The target is a bacterial DUF7661 domain-containing protein.

Target sequence: MQECRFNIFGTLIAVRADQRAWRAFYLGAEGKRRPADFIIPDDIQADALCEYLADLFHEEATPRNNTATQFTPPAFEA

Starting minibinder sequence: QRFREYGGGLVRIEINGEDYYIDADSYYYYLRKAAAAPDTPEGERRRRRLRYALDRRAMLYYRLLNQ

Co-folded model of the target and the binder:
């Protein structure tokens, strides 16, 4: 599954490319996915997704959760 | 171009010919970030992405415009 995952001030968001659009999901407890209620413009490049999400959700930043990062799930070992 | 601030902490903005409202704290957040972006091609891309975020946030609150 080709997707990028972000931790945006404590909110976990997955984004994958779907041909002509970005599809975003909130990642919840137990790995549950919920379709996001926001839109990512299709001309936001992948390397700008984290910054865009941080700007969109800037009000969620707190002193304890003041970073927005992209993370890669650990590679699965055989 | 600046938008007039309304009482109660709302700022009116225009998106594609339609009026939307955004909370003043968010509006000034985006304005502050845009002003800090350098006058370079990278800074111009940053300002454009900030405007997208501002517009999308205002659209999330669009219900205030339909009251």
């Amino acid at each position: 599954m080709q997707e990028c995952r972000f931790n945006i001030f404590g909110t976990l968001i997955a984004v994958r490319a779907d041909q002509r659009a970005w599809r975003a999901f909130y990642l919840g407890a137990e790995g549950k996915r919920r379709p996001a209620d926001f839109i990512i413009p299709d001309d936001i490049q992948a390397d700008a997704l984290c910054e865009y999400l941080a700007d969109l959700f800037h009000e969620e930043a707190t002193p304890r959760n003041n970073t927005a990062t992209q993370f890669t799930p650990p590679a699965f070992e055989a | 171009q600046r938008f007039r601030e309304y009482g109660g902490g709302l700022v009116r903005i225009e998106i594609n010919g339609e009026d939307y409202y955004i909370d003043a704290d968010s509006y000034y957040y985006y304005l502050r970030k845009a002003a800090a972006a350098p006058d370079t091609p990278e800074g111009e891309r940053r300002r454009r992405r900030l405007r997208y975020a501002l517009d999308r946030r205002a659209m999330l609150y669009y219900r205030l415009l339909n009251q």

All structures and effects described here are computed predictions, not measurements.

The first variant, Y29E in helix 1 of the binder, is predicted to reduce affinity for the target. It exchanges a large aromatic ring for a negatively charged side chain. Neither the starting design nor the variant has a reliable placement on the target, so contacts cannot explain the loss. The starting design remains the incumbent, the best design so far.

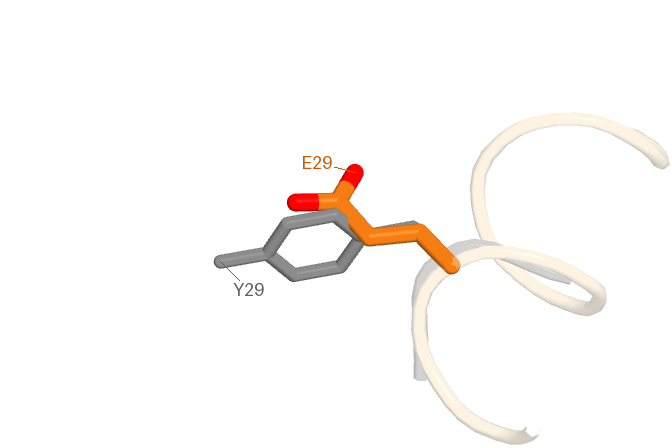
Y29E, with the old binder overlaid on the new pose, the old side chain in gray and the new in orange; target residues, blue in close-ups, are here too distant to be drawn. In every panel, a dashed line is a polar contact in that particular model; only those that persist from model to model count as bonds in the text.

The R57M variant, in helix 2, is a weaker predicted binder than the incumbent. Methionine keeps a long, flexible side chain but gives up the positive charge. That charge may matter, although the binding geometry is too uncertain to identify a partner for it.

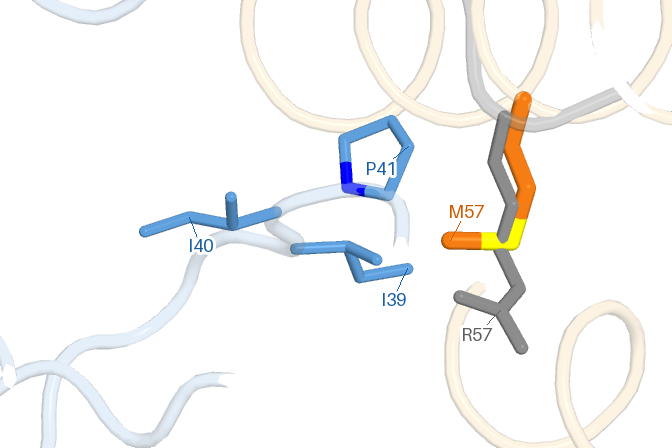
R57M, with the old binder overlaid on the new pose, near target I39, I40 and P41.

Where R46L is made, also in helix 2, predicted affinity slips. Again a hydrophobic side chain replaces a basic one, and again the complex is poorly defined. Together, the two results tentatively suggest that positive charge on this helix is useful.

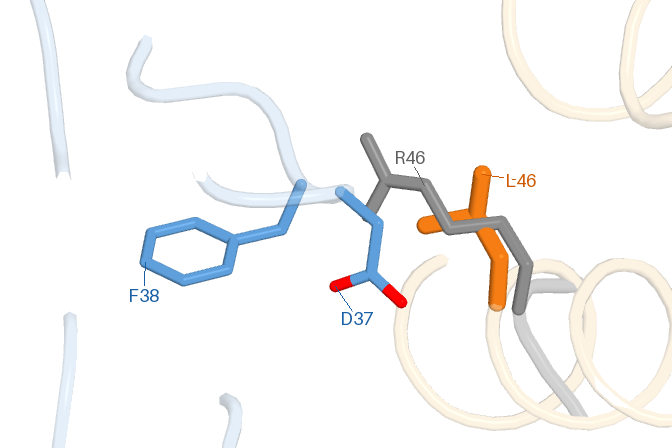
R46L, with the old binder overlaid on the new pose, near target D37 and F38.

With A53E, the modelled interaction is undermined. The mutation adds both bulk and negative charge to helix 2. Either could be unfavorable, and without a dependable pose the two cannot be told apart.

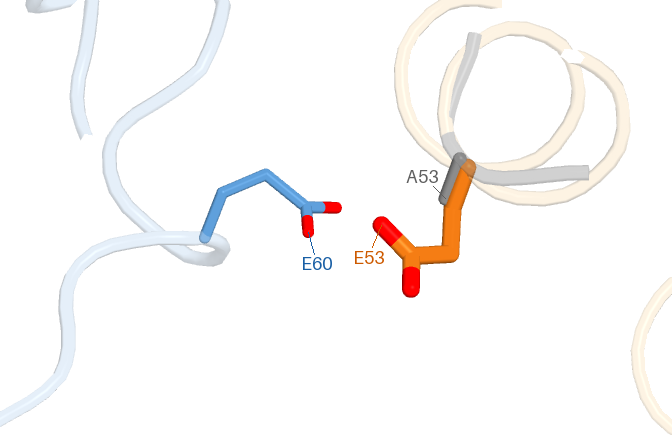
A53E, with the old binder overlaid on the new pose, near target E60.

S26T, in helix 1, leaves the design a weaker predicted binder. Threonine retains the hydroxyl but adds a methyl branch near the backbone, which helices generally accommodate less well. No trustworthy contacts are available to test that explanation.

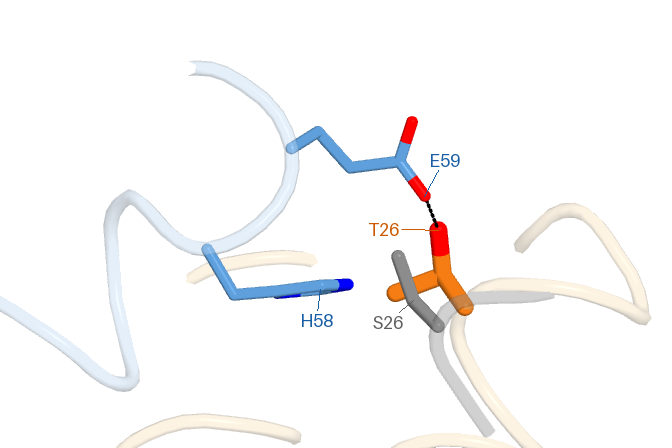
S26T beside target H58 and E59.

For the binder in complex with the target, Y30N is computed to be an affinity-reducing change. Asparagine can still form hydrogen bonds from helix 1, but it lacks tyrosine's broad packing surface. The binder's placement is unresolved with either residue, so the cause stays open.

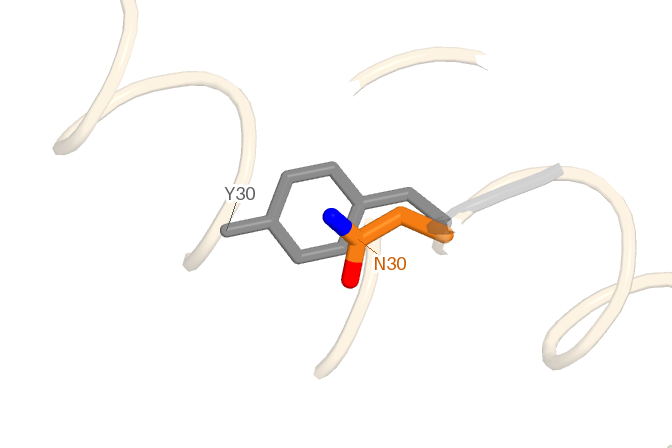
Y30N, with the old binder overlaid on the new pose and no target residue near enough to draw.

The R46Y variant is expected to bind more weakly than the incumbent, which is still the starting design. Neither docks convincingly. An aliphatic and an aromatic replacement have now both lost ground at this helix 2 position, suggesting that bulk is no substitute for the charge.

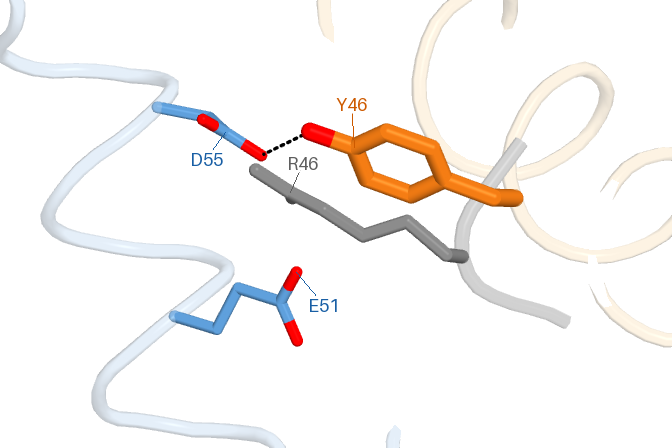
R46Y beside target E51 and D55.

Where R57K is made, predicted affinity climbs, and the binder takes up a well-defined pose. From helix 2, K57 forms a salt bridge with target E59, packs against target L56 and donates a hydrogen bond to the L56 backbone. Methionine could make neither polar interaction. Arginine is also positive, however, so the advantage probably lies in how lysine's shorter chain and compact amino group fit this site. This variant becomes the incumbent.

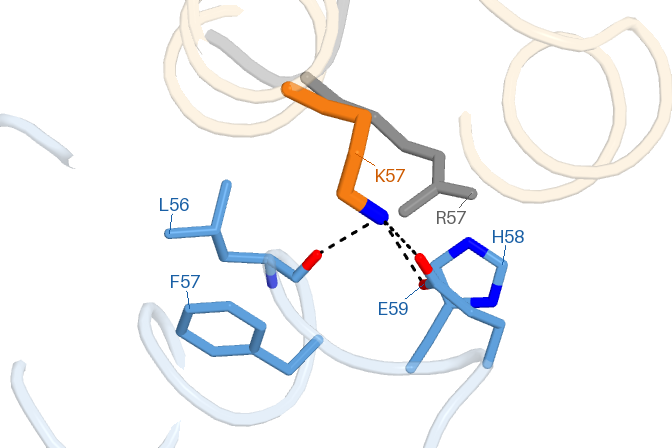
R57K beside target L56, F57, H58 and E59.

With R56N, at the adjacent position, the computed interaction is essentially undisturbed in strength. Binder R56 rests against target I39. N56 keeps that contact, reaches target L56, and forms hydrogen bonds with target Y52 and the I39 backbone. Extra hydrogen bonds need not bring a net gain, perhaps because polar groups must give up water to make them. The incumbent keeps R56.

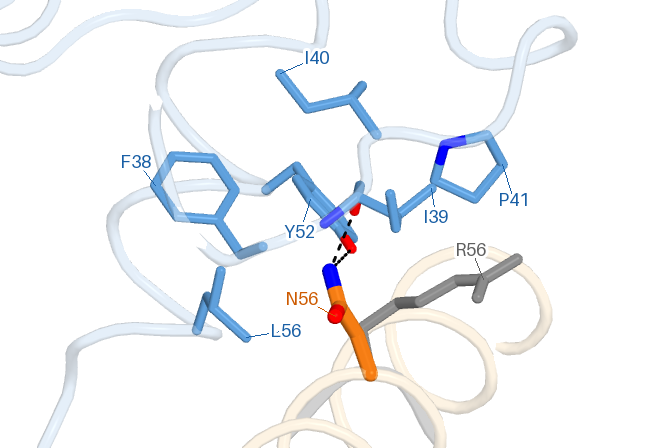
R56N among target F38, I39, I40, P41, Y52 and L56.

Y52R, in the binder's helix 2, leaves the design a stronger predicted binder. The tyrosine lies against target loop residues P41, D43 and I44 and forms a hydrogen bond with D43. Arginine retains the packing on P41 and engages D43 through a salt bridge. Pairing this acidic loop residue with a full positive charge appears to be worth more than the aromatic ring. The incumbent is now Y52R+R57K.

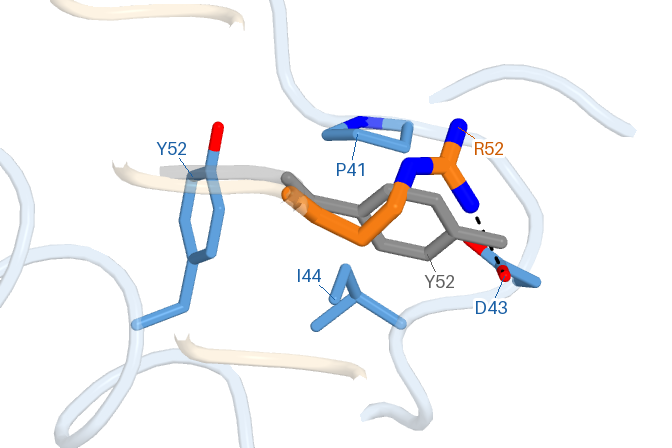
Binder Y52R beside target P41, D43, I44 and Y52.

G7Y, in a binder loop, is predicted to be an affinity-reducing change. Neither residue makes a persistent contact with the target, so the interface offers no explanation. Glycine allows backbone angles that are costly for other residues, and the loop may need that freedom.

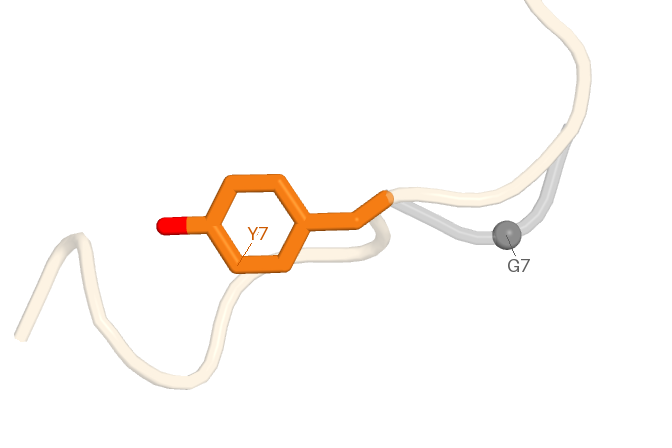
G7Y, with the old binder overlaid on the new pose and no target residue within drawing distance.

The R49N variant is modelled as a stronger binder than the incumbent. In helix 2, R49 packs against target I44 and A48 and forms a salt bridge with target E51, whereas N49 keeps only the I44 contact. New interactions appear elsewhere: binder Y29 settles against target D55, and binder R45 gains a hydrogen bond to target Q45 and a salt bridge to target D47. The shorter side chain may let the surrounding residues seat better, repaying the loss of its own salt bridge. R49N is carried forward.

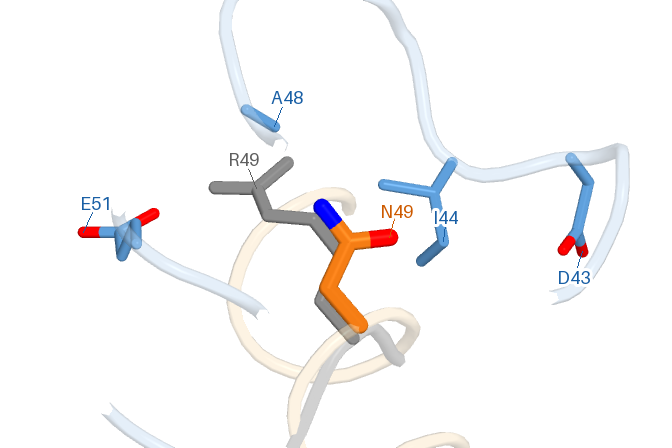
R49N beside target D43, I44, A48 and E51.

Where R46K is made, predicted affinity is preserved. Binder R46 lies against target E51 and forms salt bridges with both E51 and D55, while K46 only grazes E51. Binder K33, however, now packs against target D55 and pairs with its charge, which may compensate. Unlike leucine and tyrosine, tested on the starting design, lysine also keeps the position positive. With nothing gained, R46 stays.

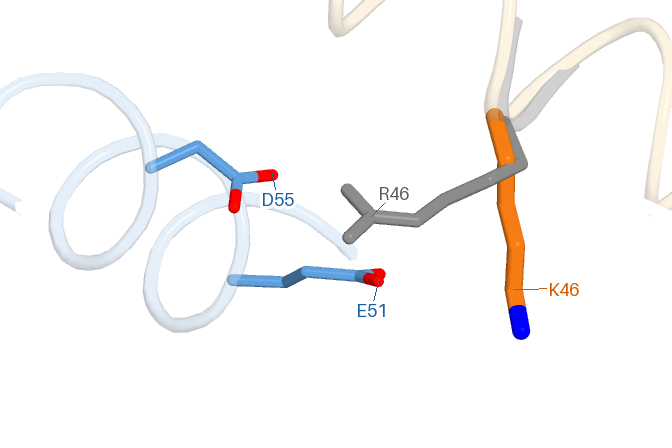
R46K beside target E51 and D55.

With Y62T, the modelled interaction is reinforced. This position lies toward the end of helix 2, and neither tyrosine nor threonine touches the target consistently. The contacts therefore do not account for the gain, though an indirect effect on the binder's shape is possible. Y62T joins the incumbent.

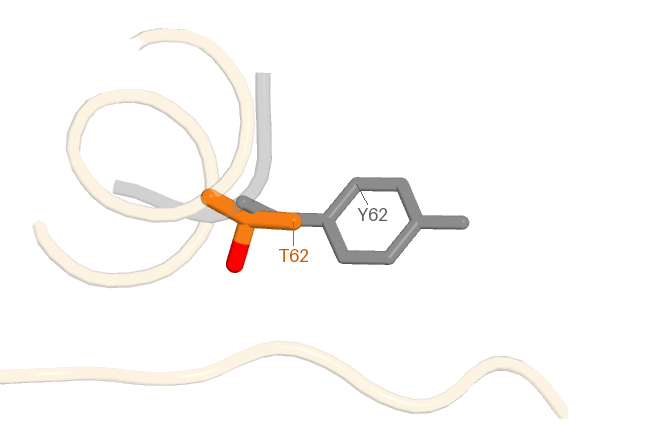
Y62T, with no target residue close enough to be shown.

Y30H leaves the design a far weaker predicted binder. From helix 1, Y30 packs against target D55 and forms a hydrogen bond with its backbone. H30 loses that bond and merely brushes target D55 and H58. On helix 2, binder L60 also shifts from target F38 to D37, a poorer partner for a hydrophobic side chain. Histidine, like asparagine earlier, is probably too short to reproduce the combined reach of tyrosine's ring and hydroxyl. Y30 is retained.

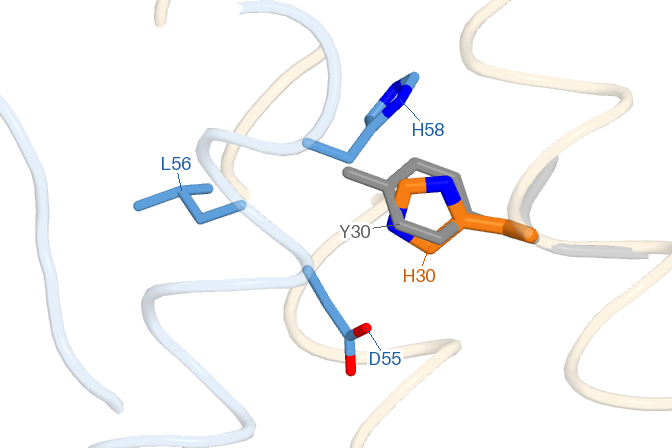
Y30H beside target D55, L56 and H58.

In the computed complex, R45K in helix 2 is an affinity-neutral change. Lysine maintains the hydrogen bond to target Q45 and the salt bridge to target D47, losing only arginine's packing against Q45. The polar interactions seem to be what counts here, and either basic residue supplies them. The incumbent is unchanged.

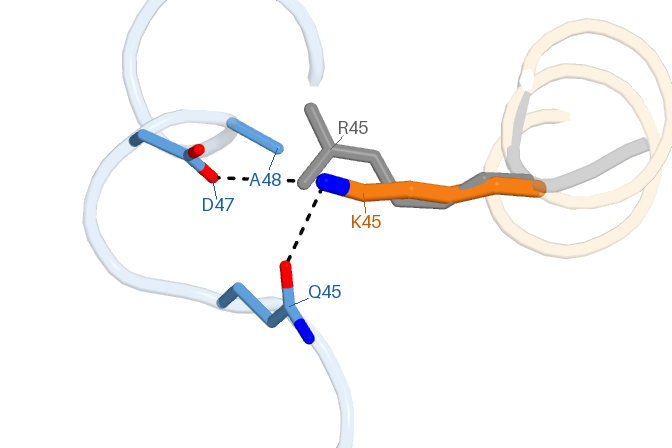
R45K beside target Q45, D47 and A48.

The R46K variant, now made on a background containing Y62T, is about equal to the incumbent in predicted binding. This time K46 keeps the salt bridge with target E51, although it gives up arginine's packing there and its bridge to target D55. Binder K33 again moves in to contact D55 and pair with it, supporting the idea that another basic residue can cover this part of the acidic patch. The mutation is not adopted.

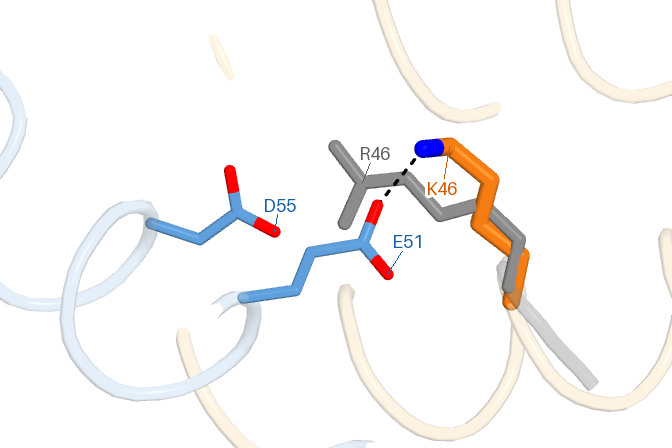
R46K shown with target E51 and D55.

The best design overall is R49N+Y52R+R57K+Y62T. It has a confidently modelled interface and is predicted to bind far better than the starting design.

Final sequence: QRFREYGGGLVRIEINGEDYYIDADSYYYYLRKAAAAPDTPEGERRRRNLRRALDRKAMLYTRLLNQ

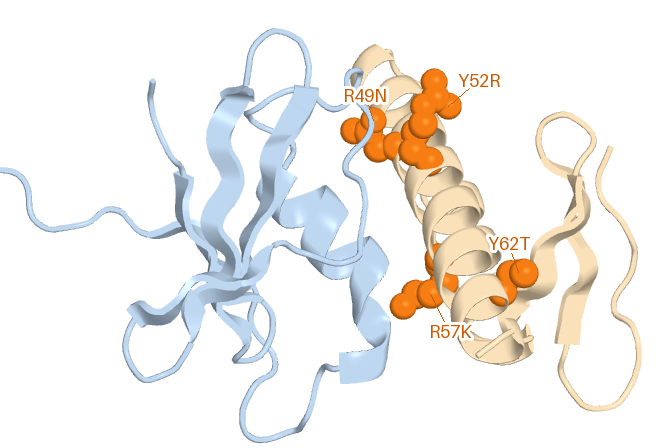
The final complex, with the target in pale blue, the binder in pale orange and the side chains that differ from the start as orange spheres.

Against this target, the predictions favor a helix that presents positive side chains to a series of acidic residues. Binder R45 pairs with target D47, R46 with E51 and D55, R52 with D43, and K57 with E59. Arginine and lysine serve about equally at binder positions 45 and 46, but position 57 prefers lysine to arginine, and position 52 prefers arginine to tyrosine. Charge is not favored everywhere: at position 49, a compact asparagine against target I44 outperforms a salt-bridging arginine.

Packing and hydrogen bonds complete the interface. On helix 2, binder L50 meets target D55, R52 lies along target P41, D43 and I44 in the final model, and the small A53 sits against target Y52. Binder R56, where asparagine is also tolerated, covers target I39 and P41, while L60 rests on target F38 and R63 bonds to the target's D37 backbone. On helix 1, the predictions favor tyrosines at 29 and 30, both packing and hydrogen bonding at target D55, and serine at 26, bonding to target H58. Away from the contacts, they favor glycine at 7 and threonine at 62 over tyrosine at either.

The changes they disfavor are uncharged hydrophobic residues at binder positions 46 and 57, glutamate at 29 or 53, threonine at 26 and, most clearly, a shorter polar side chain in place of Y30.